# Designing a minibinder for a SpoVG family protein

The target is a SpoVG family protein from Rhizobiaceae.

Target sequence: MQITDFKTIDEPSGGHRAIAVFDLELTDECRLYGLRLLRMRDGRLLTFAPQSGYRRVASFATPLAERITRLALDQYEALTAYDRIRAA

Starting binder sequence: SEEEIREAAIKLLEKVSEELGEEENVRKLAELVKEEEEPYEFLKLAKIAMLVSNILLDKYINEHGDERLKELKKEVRRAIRELEREIKEFEASQ

All structures and changes in binding described here are computed predictions, not measurements.

## 1. V52A

Problem: What happens when V52, in the binder's helix 3, becomes alanine?

Solution: V52A is far inferior by the score to the starting design, which remains the reference. Valine rests against the target's A78 and Y82, whereas the alanine variant yields no reliable model of the complex. Removing two methyl groups may leave a gap in this hydrophobic contact.

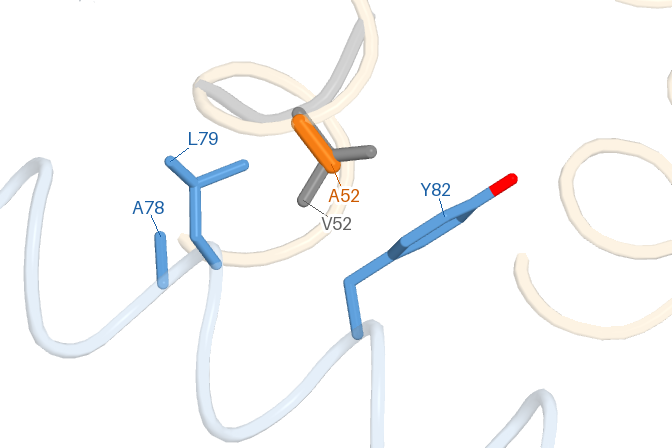
V52A beside target residues A78, L79 and Y82, with the old side chain in gray, the new one in orange and the target's residues in blue. These views use one predicted model apiece and draw its polar contacts as dashes; the text counts only contacts that most of the models share.

## 2. V52P

Problem: How does proline fare at the same binder position?

Solution: By the score, V52P is also far inferior, and valine stays. The binder can no longer be placed on the target with confidence. Proline lacks the backbone NH that a helix uses for hydrogen bonding, so it may distort helix 3 just where it meets the target's A78 and Y82.

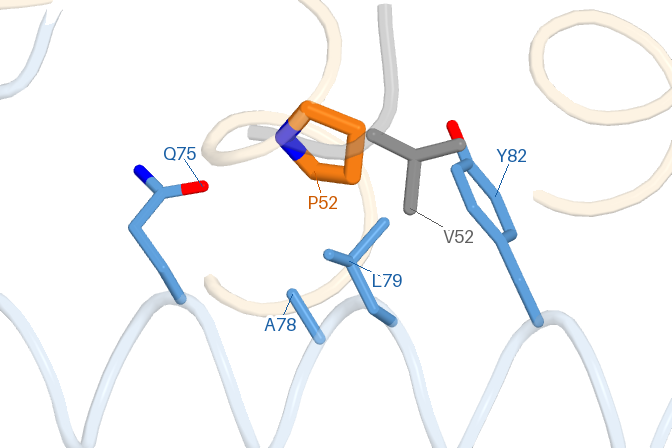
V52P with target residues Q75, A78, L79 and Y82.

## 3. N25L

Problem: What does leucine do in place of N25, in the binder's helix 2?

Solution: N25L scores as far inferior to the reference and is dropped. The asparagine lies against the target's Y82 and R86. Leucine might seem a natural partner for a tyrosine ring, but no dependable complex emerges. Its bulkier, nonpolar end may be hard to accommodate here.

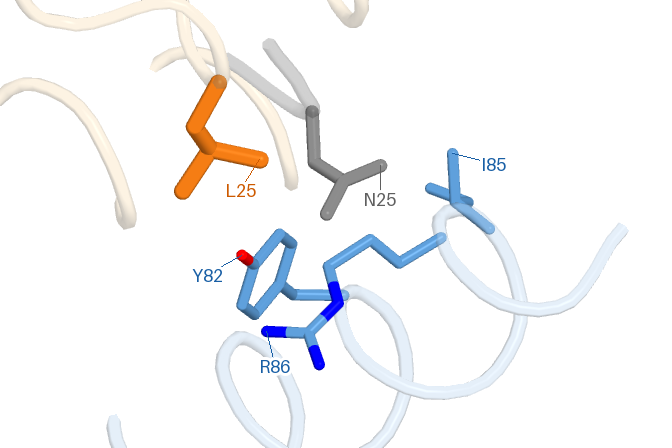
N25L with target residues Y82, I85 and R86.

## 4. R81T

Problem: What follows from changing R81, in the binder's helix 4, to threonine?

Solution: R81T is about level by the score, so the reference is unchanged. Both side chains only graze the target's Q2. With so little contact, the arginine's length and charge probably contribute little to the interface.

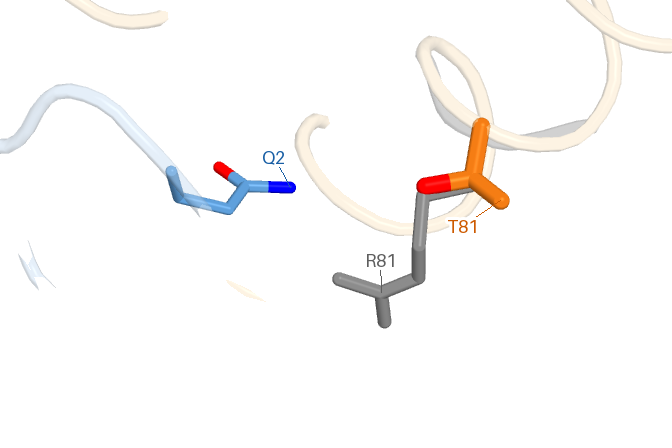
R81T with target residue Q2.

## 5. N25Q

Problem: How does the design respond to glutamine in place of the binder's N25?

Solution: The score marks N25Q as inferior, and it is not kept. Glutamine still meets the target's Y82 but gives up R86. Elsewhere, binder L29 loses target I85, and binder V52 loses target A78. Since glutamine retains the amide and adds one methylene, the extra length may be nudging the binder out of position.

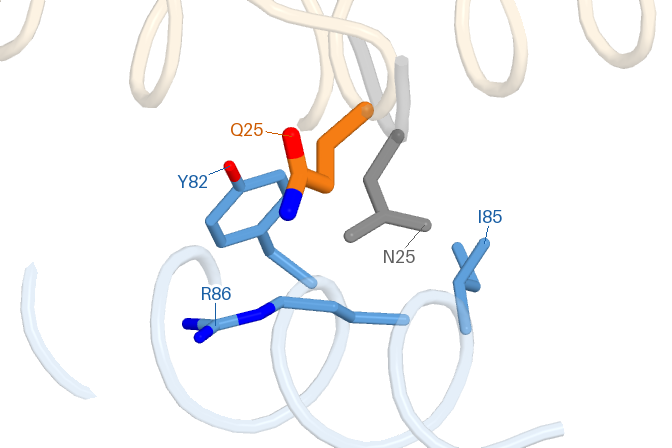
N25Q with target residues Y82, I85 and R86.

## 6. L51I

Problem: What is the effect of swapping L51, in the binder's helix 3, for its isomer isoleucine?

Solution: L51I is superior by the score and becomes the reference. Isoleucine touches the same target residues, D74, Q75 and A78, although the hydrogen bond from this position's backbone to Q75 disappears. Binder L29 also parts from target I85, and binder I55 from target Q75. These losses do not explain the gain. Branching closer to the backbone may simply fit this surface better.

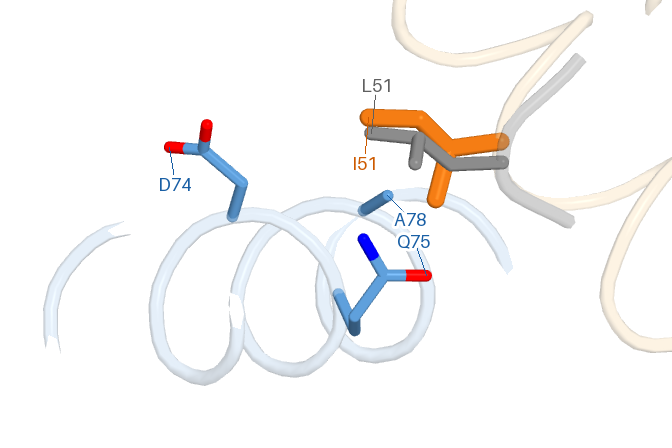
L51I with target residues D74, Q75 and A78.

## 7. V52L

Problem: With I51 in place, what happens when the binder's neighboring V52 becomes leucine?

Solution: V52L comes out far inferior by the score, and valine is retained. The reference holds V52 against the target's A78 and Y82, but the variant has no trustworthy bound arrangement. Taken with the alanine and proline results, this suggests a snug site where size and shape matter as well as hydrophobicity.

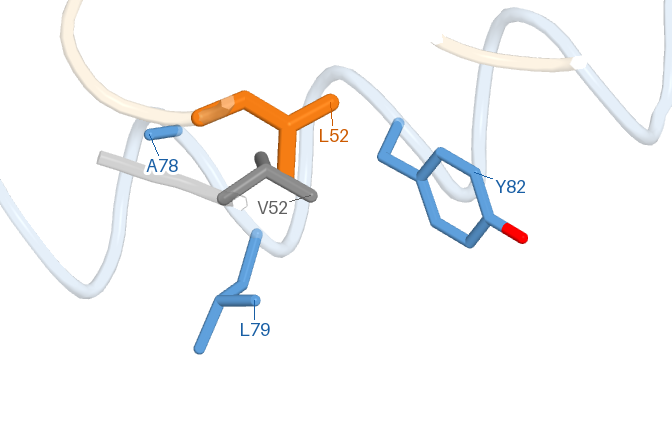
V52L with target residues A78, L79 and Y82.

## 8. K73N

Problem: How does asparagine compare with K73, in the binder's helix 4?

Solution: K73N is inferior by the score, leaving the reference as it is. Lysine only brushes the target's Q2 and T4, and asparagine makes no lasting contact. So small a change hardly accounts for the result. Asparagine's lower tendency to form helices could contribute.

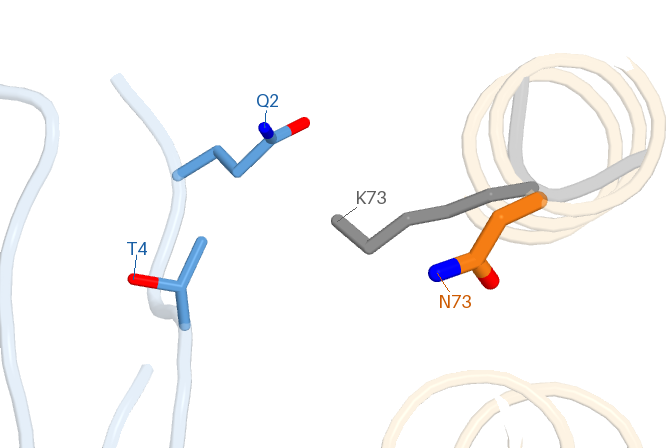
K73N with target residues Q2 and T4.

## 9. I48M

Problem: What comes of placing methionine at I48, in the binder's helix 3?

Solution: By the score, I48M is superior, and the reference now carries I48M+L51I. Isoleucine contacts the target's A78 and A81, while methionine keeps only A78. Binder I55 also loses touch with target L79. The contacts offer no clear reason for the improvement, though a flexible, unbranched side chain may settle more easily against the target's helix.

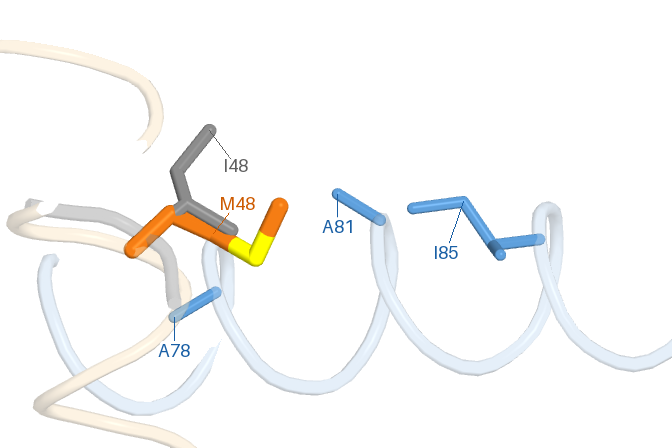
I48M with target residues A78, A81 and I85.

## 10. L56T

Problem: What happens when threonine replaces L56, further along the binder's helix 3?

Solution: L56T proves far inferior by the score and is discarded. Leucine leans on the target's Y82, whereas threonine has no consistent partner. Binder V52 loses Y82 as well, and binder N25 loses target R86. A restored contact between binder I55 and target L79, and a hydrogen bond from binder K73 to target Q2, do not compensate. The tyrosine ring appears to need more hydrophobic cover than a short, polar side chain provides.

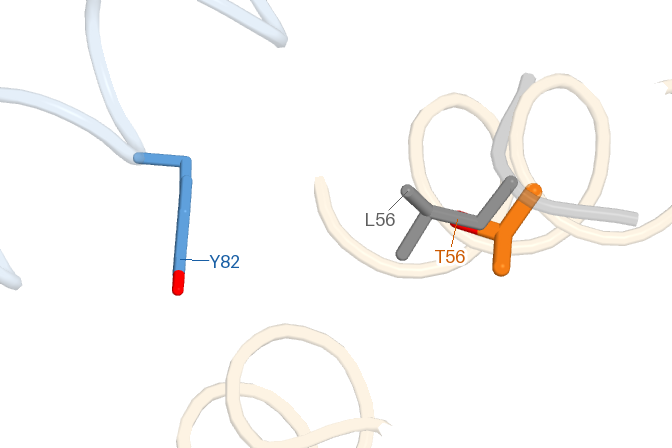
L56T with target residue Y82.

## 11. I55D

Problem: How does aspartate fare in place of I55, in the binder's helix 3?

Solution: The score rates I55D far inferior, so isoleucine stays. The side chain's contact shifts from the target's F6 to L79. Binder D58 and N62 both lose their hydrogen bonds to target D5, although the close approach of like charges between D58 and D5 also ends. A carboxylate is probably costly among these nonpolar residues, and the disturbance seems to spread along the helix.

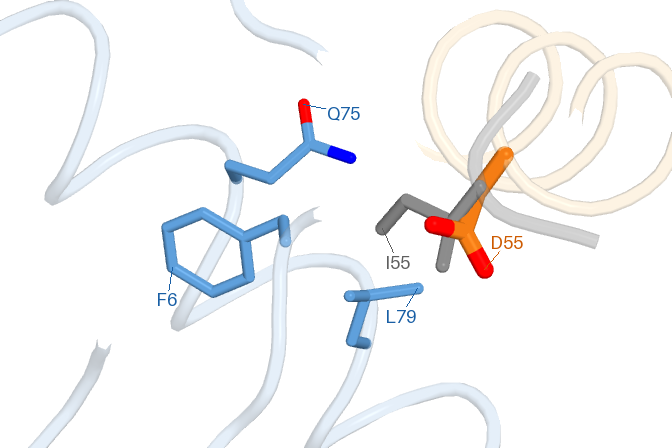
I55D with target residues F6, Q75 and L79.

## 12. K47A

Problem: What does alanine do at K47, in the binder's helix 3?

Solution: K47A is far inferior by the score and is not carried forward. Lysine forms a salt bridge with the target's D74, while alanine makes no sustained contact. No other contact changes, which points to this charge pair as an important source of predicted affinity.

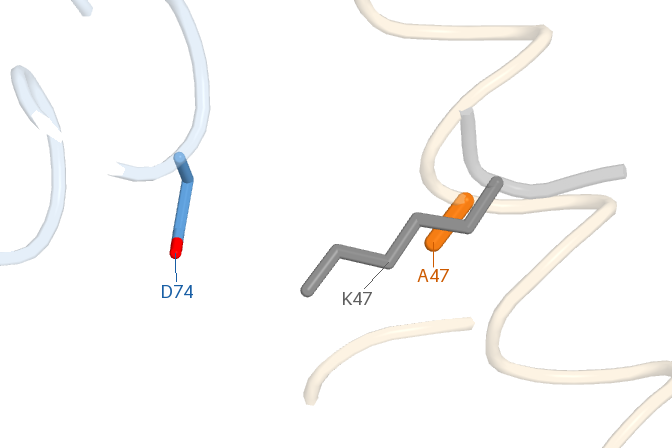
K47A with target residue D74.

## 13. R81A

Problem: How does the design respond when the binder's R81 becomes alanine?

Solution: R81A and the reference are roughly tied by the score, and arginine remains. Neither side chain holds a stable contact with the target. As with threonine, the result suggests that this helix 4 position lies outside the working interface.

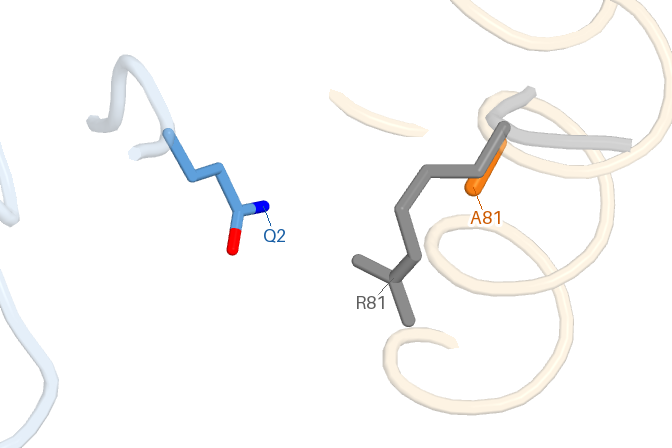
R81A with target residue Q2.

## 14. I51W

Problem: What follows from putting tryptophan at the binder's I51?

Solution: Far inferior by the score, I51W is set aside. Isoleucine sits against the target's D74, Q75 and A78, but with tryptophan the complex cannot be modelled convincingly. The indole ring is probably too large for a space that accepts leucine and isoleucine.

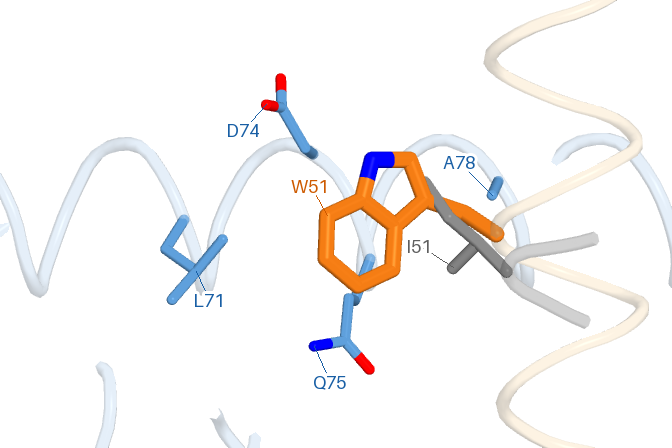
I51W with target residues L71, D74, Q75 and A78.

## 15. N25G

Problem: What happens when the binder's N25 becomes glycine?

Solution: N25G is superior by the score, making N25G+I48M+L51I the reference. Where asparagine presses against the target's Y82 and R86, glycine scarcely reaches them. However, the backbone of binder V26 gains a hydrogen bond to Y82, and binder I55 regains target L79. Removing the side chain may let helix 2 approach the tyrosine more closely, which would also fit the poorer results with the larger leucine and glutamine.

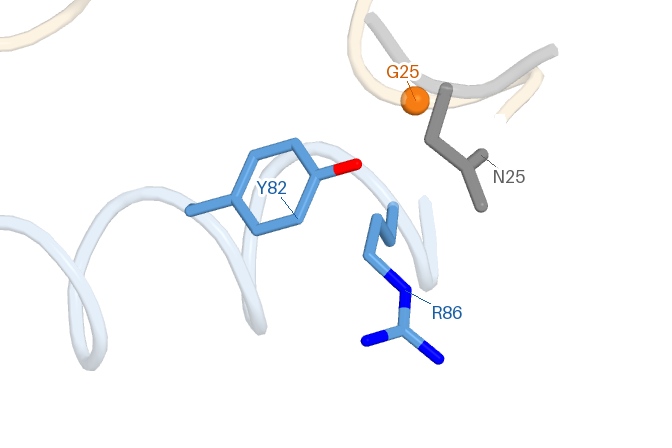
N25G with target residues Y82 and R86.

## 16. I55M

Problem: How does methionine compare with the binder's I55?

Solution: I55M is inferior by the score, and the reference stands. Methionine keeps the contact with the target's L79 but trades F6 for Q75. Binder D58 loses its contacts with target D5, including the hydrogen bond to that residue's backbone. In return, binder M48 reaches target A81 and binder K73 hydrogen bonds to target Q2. Both substitutions at position 55 give up F6 and disturb the D5 contacts, suggesting that isoleucine helps hold the binder against this target loop.

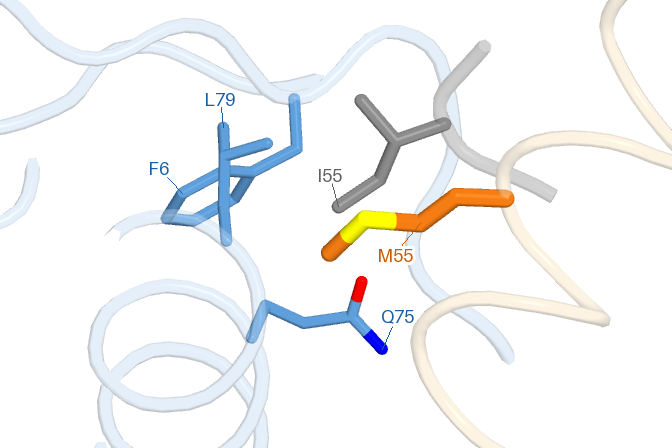
I55M with target residues F6, Q75 and L79.

## The final design

The best design carries N25G+I48M+L51I. It is far superior to the starting design by the score, and its interface is predicted with confidence.

Final binder sequence: SEEEIREAAIKLLEKVSEELGEEEGVRKLAELVKEEEEPYEFLKLAKMAMIVSNILLDKYINEHGDERLKELKKEVRRAIRELEREIKEFEASQ

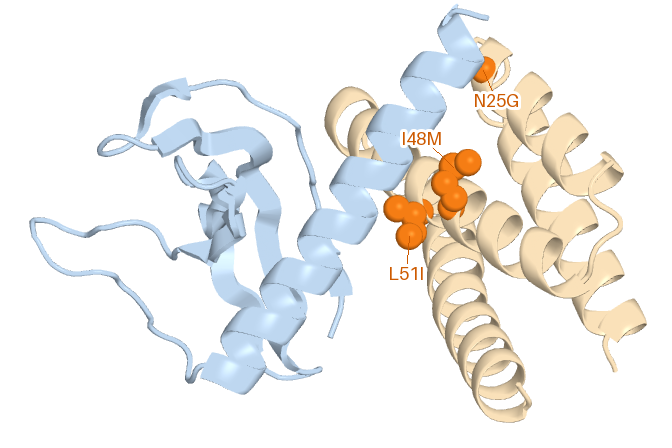
The final complex, with the target in pale blue, the binder in pale orange and the side chains that differ from the start as orange spheres.

## What this target wants from a binder

The predictions favor a closely fitted hydrophobic face on binder helix 3, laid against the target's helix around A78, L79 and Y82. Among the residues tried, that means methionine at 48, isoleucine at 51, valine at 52 and leucine at 56, with isoleucine at 55 spanning the target's F6 and L79. On helix 2 they favor glycine at 25. In the final model, binder E23 and the V26 backbone hydrogen bond to target Y82, binder L29 lies against it, and binder L32 meets target I85.

Around this core, the predictions favor a positive side chain at binder position 47 to pair with target D74, along with hydrogen bonds from binder D58 and N62 to target D5. Binder R77 engages the target's Q2 and E25, though no variant tests its contribution. Lysine is preferred to asparagine at binder position 73, while position 81 tolerates both threonine and alanine.

The changes to avoid, by these predictions, are larger side chains at 25, a bulky aromatic at 51, proline or a change of size at 52, a short polar residue at 56, loss of the charge at 47, and replacements at 55 that let go of the target's F6.